A helical minibinder against a bacterial cyclophilin-like protein

The starting design was an 86-residue minibinder that laid two helices against a bacterial cyclophilin-like domain-containing protein. All structures and outcomes described here are unverified predictions, computed rather than measured.

Target sequence: MLVLHTMNLIHRPIWMLGSGLFIVSYLGFAGIAWAGSESVQAQNESTQGNIEIVLNVEGQDIVVALEDSATTRDFLSQLPLTLTFEDHNGTEKISYLPRRLSTEGAPDGYDPQVGTFAYYAPWGNLALYYKDFVYSRSLINLGSITSGLEVLSQSPTFTVTITLAD

Starting binder sequence: SELEEAIERLRLQFPFYRQRNEEIVEYYRQQFEEAYENRDSDDYEDDIAELRAQFRQAMRIARRMFLRQYRQTLREIRRLYREQQQ

Predicted complex (target, then binder):
């Protein structure tokens, strides 16, 4: 009755039940098959980034050290940003970007840790983790919180201004 | 083209939604397993009830985000199609 009841909902994909997804031709592209994900690469190696950003929440600063990647460079090109974050899963705060980021060179996925700053490519959202979660395909590490982690837990939602650090 | 890219994004919405749901299920499977290790505690029934409520909420949020993304992409496709015809 626990997880099994909700798993019935999960095992009935909208494509199989939705008449709009009776466009079975999408399933005919066998390339969508859930072949076991490519090997989980050594995704947990963090590279100390030289570039820092500041997320200001009503005068409180969260500082993030960015990785250097095509994805983070694309993100930086959009700054400054003002975004509203909301809680998800009780593990992360998320916000949608106005424009999707490049995924060039990104690994298949990432296993987020406390303090991870990431981008979930399929839905185009930023994520700030304040608890561990599980390995997530198409999650791209952007960097790590170096100070101000506690600010994430003060409110279920908050508005942030994101700028480059001086 | 932008239209072709948007159509491909729409096509991939459900596979990504299924994958995301599997990850959420795996997270809560781990949380339920940890709670079960302490099933003899006086708190067990309350802990399980809380986890069940959290799991239901997580699944509702994921579904809402999927639908939002789907609708936004469909709106973008309609816009691009109209621009292509003009």
């Amino acid at each position: 009755m626990l997880v099994l009841h909700t798993m019935n909902l999960i095992h009935r994909p909208i494509w199989m039940l939705g008449s709009g997804l009776f466009i079975v031709s999408y399933l005919g592209f066998a390339g969508i098959a859930w072949a076991g994900s490519e090997s989980v690469q050594a995704q947990n190696e963090s590279t100390q980034g030289n570039i820092e950003i500041v997320l200001n929440v009503e005068g409180q600063d969260i500082v993030v050290a960015l990785e250097d990647s095509a994805t983070t460079r694309d993100f930086l090109s959009q700054l400054p940003l003002t975004l509203t974050f909301e809680d998800h899963n009780g593990t992360e705060k998320i916000s949608y970007l106005p424009r999707r980021l490049s995924t060039e060179g990104a690994p298949d996925g990432y296993d987020p840790q406390v303090g991870t700053f990431a981008y979930y490519a399929p839905w185009g959202n930023l994520a700030l983790y304040y608890k561990d979660f599980v390995y997530s395909r198409s999650l791209i590490n952007l960097g790590s919180i170096t100070s101000g982690l506690e600010v994430l837990s003060q409110s279920p939602t908050f508005t942030v201004t994101i700028t480059l650090a001086d | 083209s932008e239209l072709e890219e948007a159509i491909e994004r729409l096509r991939l919405q459900f596979p990504f939604y299924r994958q995301r749901n599997e990850e959420i299920v795996e997270y809560y499977r781990q949380q339920f397993e940890e709670a079960y290790e302490n099933r003899d505690s006086d708190d067990y029934e309350d802990d399980i009830a809380e986890l069940r409520a959290q799991f239901r909420q997580a699944m509702r949020i994921a579904r809402r985000m999927f639908l939002r993304q789907y609708r936004q992409t469909l709106r973008e496709i309609r816009r691009l199609y109209r621009e292509q015809q003009q």

On the binder's first helix, R20 formed a salt bridge with target E92 and rested against target Y120 and W123. Binder F16 met target P122, binder E23 hydrogen-bonded to the backbone of target R137, and binder Y27 covered target T91, F133 and V134. From the second helix, I61, M65, R68 and Q69 touched target H88, I94, Y96 and W123, respectively. This design served as the current lead at the outset.

The binder mutation P15->D was predicted to be strongly unfavorable for binding. The proline, in the first helix, had made no lasting contact with the target, yet the mutant could not be placed with confidence. The contacts did not explain this, although proline may have shaped the helix beside binder F16.

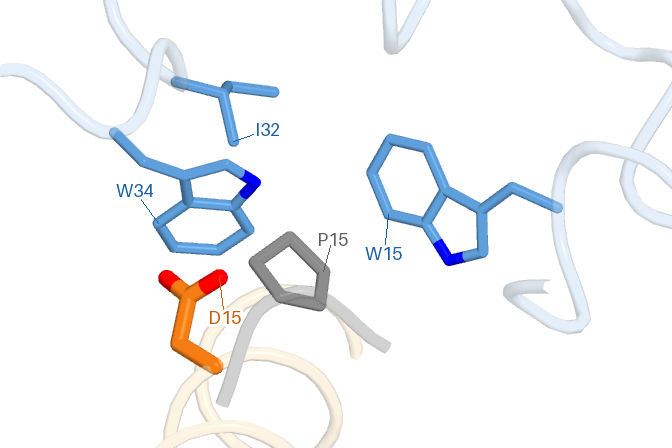
P15->D laid onto the earlier pose, with the old side chain gray, the new one orange, and target W15, I32 and W34 blue. Dashes in these pictures mark polar contacts in a single prediction; the description keeps to bonds found in a majority of the models.

Modelling F16->L + M59->K suggested much poorer binding. Binder F16 had lain against target P122, while M59, in the second helix, had no regular partner. No reliable pose emerged. Aromatic faces pair well with proline rings, so losing the phenyl group was a plausible cause, but the new lysine could also have contributed.

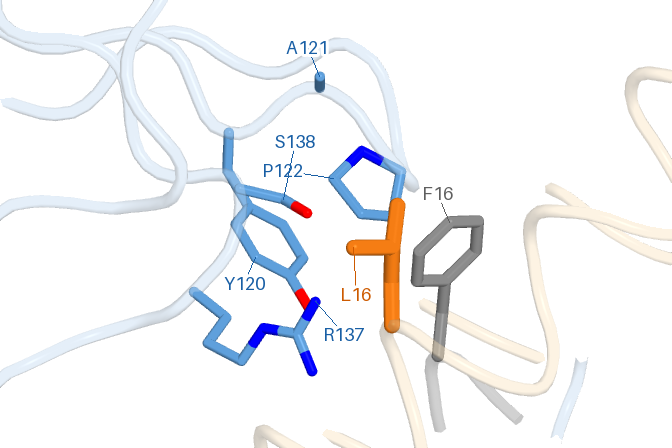
F16->L laid onto the earlier pose, with target Y120, P122 and R137.

Compared with the current lead, F16->L + F66->L was predicted to reduce affinity sharply. Binder F66, in the second helix, had only grazed target W123, and again the binding mode was uncertain. The shared loss of F16 pointed to its contact with target P122, although neither design changed it alone.

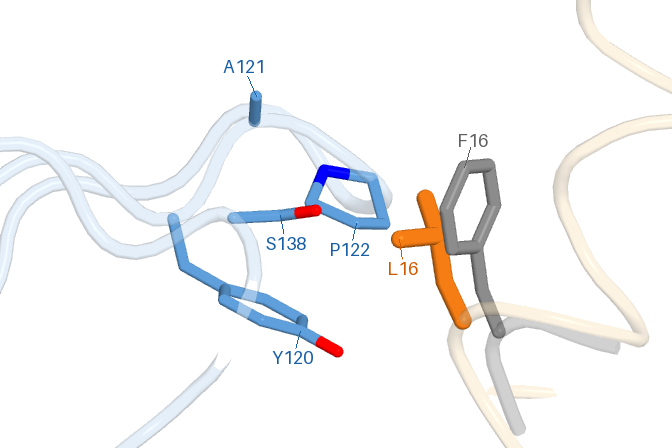
F16->L overlaid on the earlier pose, with target Y120, A121, P122 and S138.

With Q19->E + E23->Q, the modelled binder appeared to hold the target less tightly. Binder E19 stayed against target R137 and added a salt bridge to it. A helical turn away, Q23 touched target F133, V134 and S136 in a shifted pose but lacked the hydrogen bond to the R137 backbone. A carboxylate is a stronger acceptor than an amide, and that bond may have been worth more than the new ion pair.

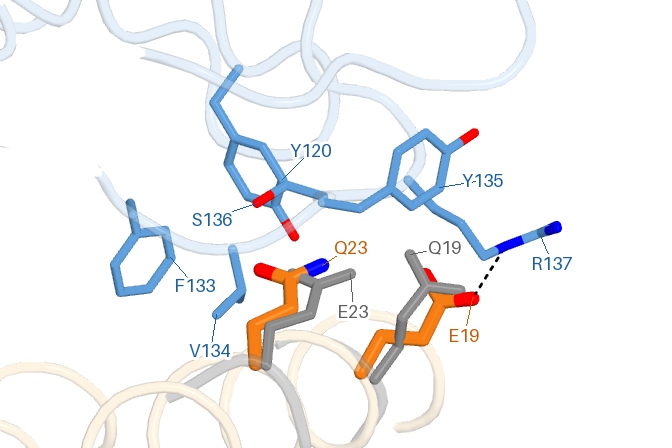
Q19->E + E23->Q with target F133, V134, S136 and R137, the old binder laid onto the new pose.

Next, R20->K + F55->E was examined, and predicted binding was greatly diminished. The mutant had no dependable placement. Lysine kept the charge that binder R20 had offered target E92, but lacked the flat guanidinium group that suits rings such as target Y120 and W123. Binder F55 had no persistent target contact, though a charge there might have disturbed the binder's fold.

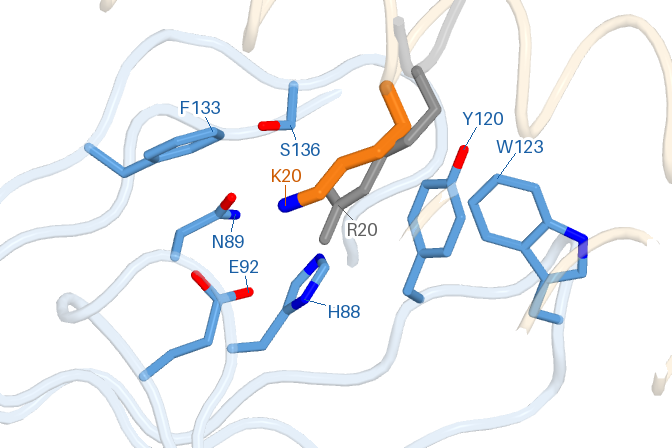
R20->K laid onto the earlier pose, with target E92, Y120 and W123.

Q19->L + R20->Y was computed to be highly unfavorable for binding. The original residues had engaged target R137, E92, Y120 and W123, whereas their replacements gave no trustworthy pose. Tyrosine offered a flat surface but no positive charge for E92, a likely cost that could not be separated from the effect of the leucine.

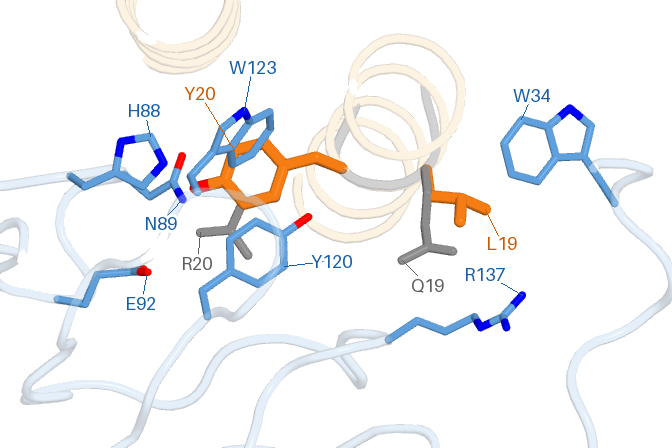
Q19->L + R20->Y laid onto the earlier pose, with target E92, Y120, W123 and R137.

Modelling R9->Q suggested better binding to the target. Binder R9, in the first helix, had pressed against target R100, bringing like charges together. The neutral glutamine made no lasting contact, and the binder adopted a different pose. Relief of repulsion probably outweighed the lost packing. This design became the current lead.

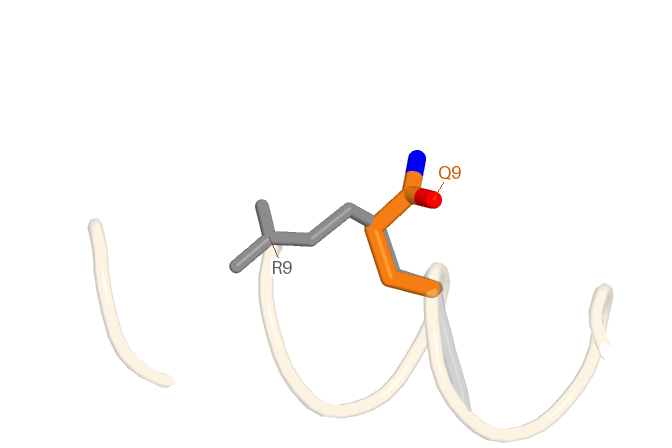
R9->Q, the old binder laid onto the new pose, with no target residue near enough to draw.

Y28->F + I61->T, compared with the current lead, was predicted to enhance affinity. Binder Y28 had only brushed target N89, but F28, lacking the hydroxyl, settled against this loop residue as the pose shifted. On the second helix, the smaller, more polar T61 kept the contacts that isoleucine had made with target H88 and W123. Either mutation might have improved the fit, and both were carried forward.

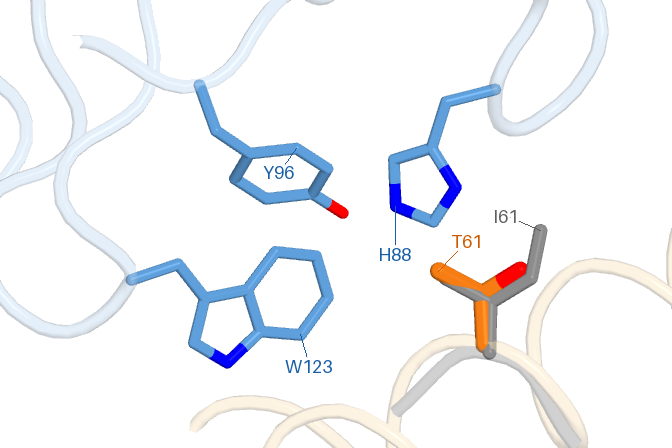
I61->T with target H88, Y96 and W123.

With E23->M + Y27->F, the binder was expected to bind far less tightly. M23 lay against target Y120, F133 and S136 but lost the hydrogen bond to the target R137 backbone, as did binder Q19. F27 retained target T91 and F133, and neither mutated residue still touched target V134. A new hydrogen bond from binder R20 to target H88 apparently did not offset the looser hold on this loop.

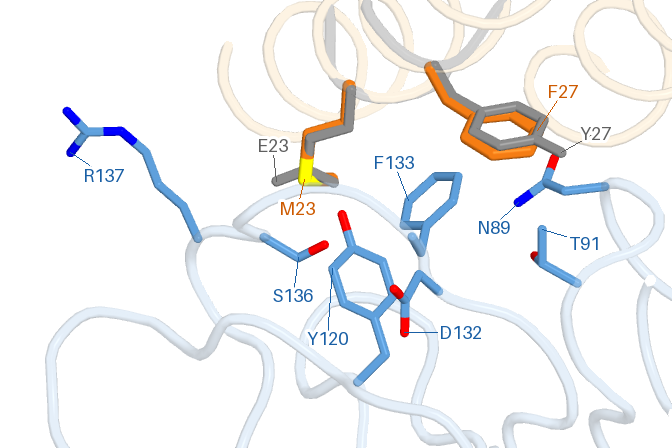
E23->M + Y27->F with target T91, Y120, F133, S136 and R137, the old binder laid onto the new pose.

When E33->K + M65->F was examined, predicted binding was enhanced. Binder position 33 had no regular target contact before or after. M65 had touched target Y96 and W123, and F65 extended this to target E86, I94 and N125, suggesting that a broad ring filled the patch better. In the shifted pose, binder R20 gained a hydrogen bond to target S136 and binder R68 met target Y96, while binder Q19 lost its bond to the target R137 backbone. This design became the current lead.

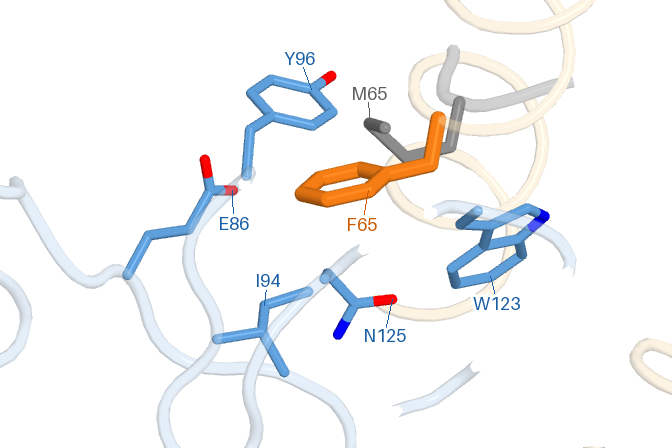
M65->F with target E86, I94, Y96, W123 and N125, the old binder laid onto the new pose.

K33->E + I48->V was predicted to be roughly neutral for binding, and the current lead was kept. Neither position engaged the target in either form. That glutamate could return at position 33 hinted that F65 had supplied the preceding gain.

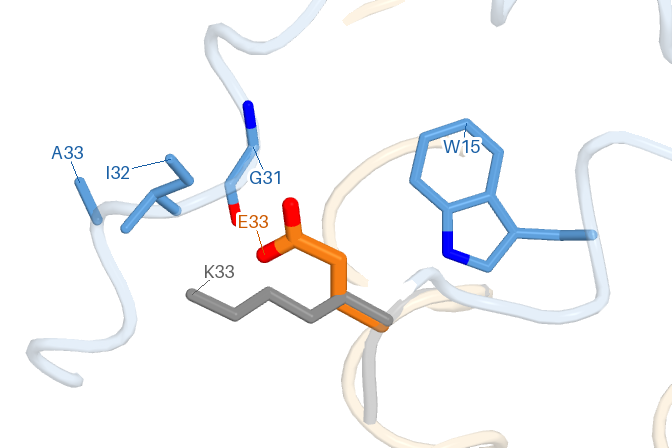
K33->E with target W15, G31, I32 and A33, the old binder laid onto the new pose.

Modelling E37->A suggested essentially unchanged binding. Neither side chain made lasting contact with the target, so the charge seemed dispensable. The mutation was not retained.

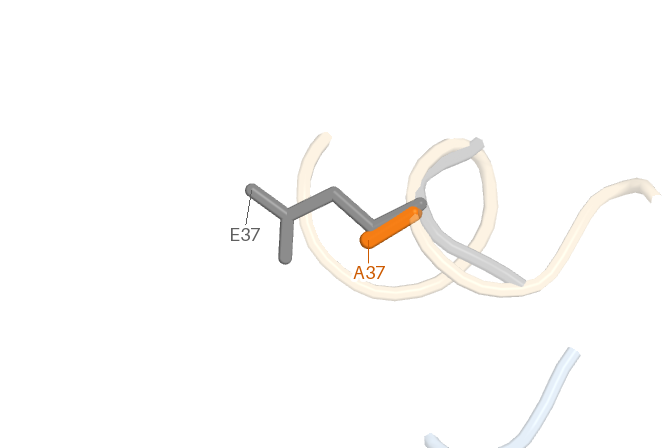
E37->A, the old binder laid onto the new pose, with no target residue in drawing range.

Relative to the current lead, E37->A + F65->L was predicted to reduce affinity. Because E37->A alone had been neutral, the leucine was the likely cause. It kept target Y96 and W123 but did not reach E86, I94 or N125, and binder A62 also parted from W123. Like methionine, leucine was hydrophobic but seemed to lack the breadth this surface needed.

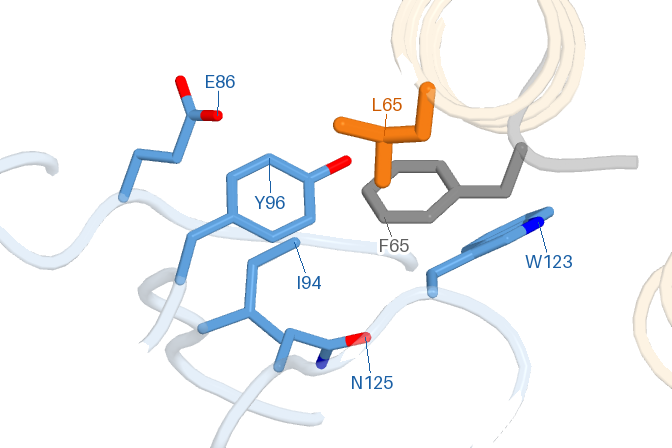
F65->L with target E86, I94, Y96, W123 and N125.

With K33->E + L74->V, the modelled binder appeared to bind about as tightly as before. The pose shifted, but neither the charge reversal in the first helix nor the shorter side chain in the second involved a steady contact with the target. The current lead stood.

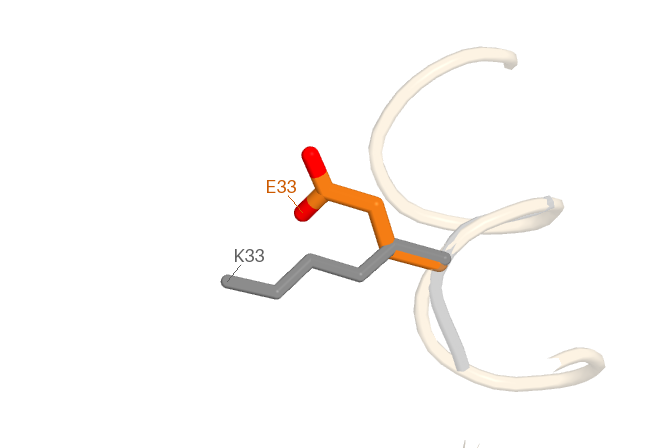
K33->E, the old binder laid onto the new pose, with no target residue close enough to show.

Q69->D was then examined, and predicted binding was diminished. Binder Q69 had hydrogen-bonded to target R100, and aspartate formed a salt bridge there instead, so the contact alone did not explain the loss. The shorter side chain may have drawn the binder into a poorer pose, or its charge may have been costly to strip of water.

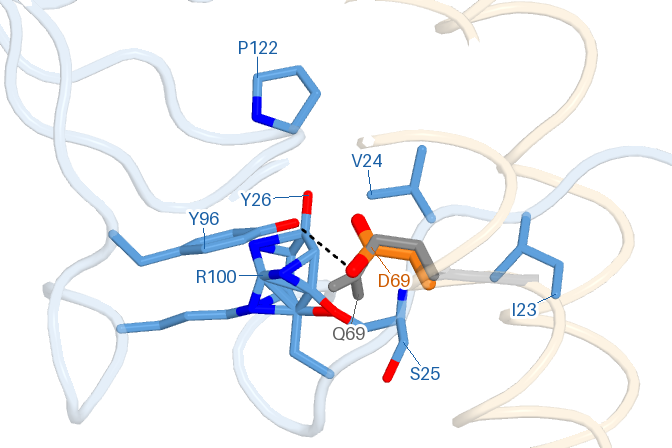
Q69->D with target Y96, R100 and P122, the old binder laid onto the new pose.

K33->E + Y70->E was computed to be strongly unfavorable for binding. Neither position held the target directly, but the pose shifted. Binder F65 lost target I94 and N125, and binder R20 lost its bond to target S136, although binder Q69 gained one to the target P122 backbone. Since K33->E had been tolerated in other pairs, Y70->E was the likelier cause, perhaps by altering how the second helix sat.

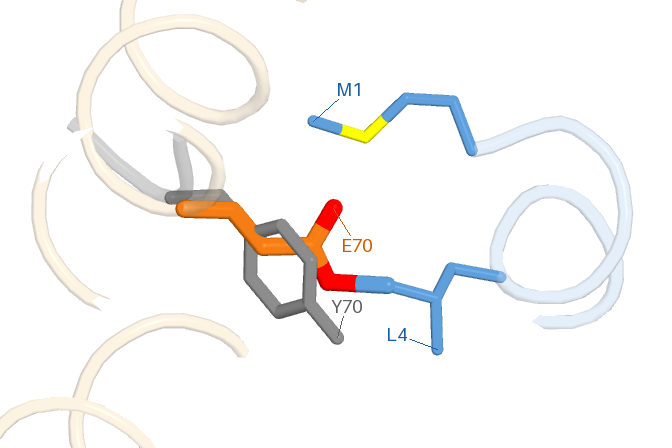
Y70->E with target M1 and L4, the old binder laid onto the new pose.

The best design overall carried R9->Q + Y28->F + E33->K + I61->T + M65->F. Its interface was modelled with confidence, and it was predicted to bind far better than the starting design.

Final binder sequence: SELEEAIEQLRLQFPFYRQRNEEIVEYFRQQFKEAYENRDSDDYEDDIAELRAQFRQAMRTARRFFLRQYRQTLREIRRLYREQQQ

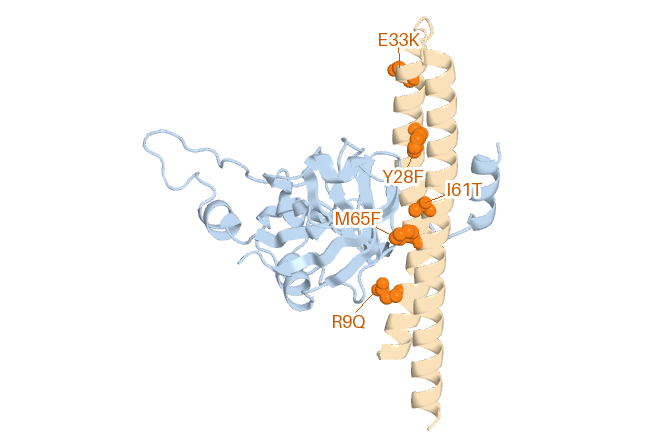
The final complex, with the target pale blue, the binder pale orange, and side chains that differ from the start as orange spheres.

On the binder's first helix, the predictions favored an aromatic ring at 16 against target P122, arginine at 20 among target E92, Y120 and W123, glutamine at 19 and glutamate at 23 beside target R137, and tyrosine at 27 over target T91, F133 and V134. They also favored phenylalanine at 28 by target N89, together with threonine at 61 on the second helix by target H88. All these preferences rested on paired mutations. The evidence was more direct for a neutral residue at 9, a broad aromatic ring at 65 across target I94, Y96 and W123, and glutamine at 69 facing target R100.

The predictions argued against a positive charge at binder position 9, against giving up the hydrogen bond to the target R137 backbone, and against assuming that a new salt bridge would help. Among binder positions without steady target contacts, 33, 37, 48 and 74 tolerated the changes tried, whereas acidic replacements of P15 and probably Y70 were best avoided.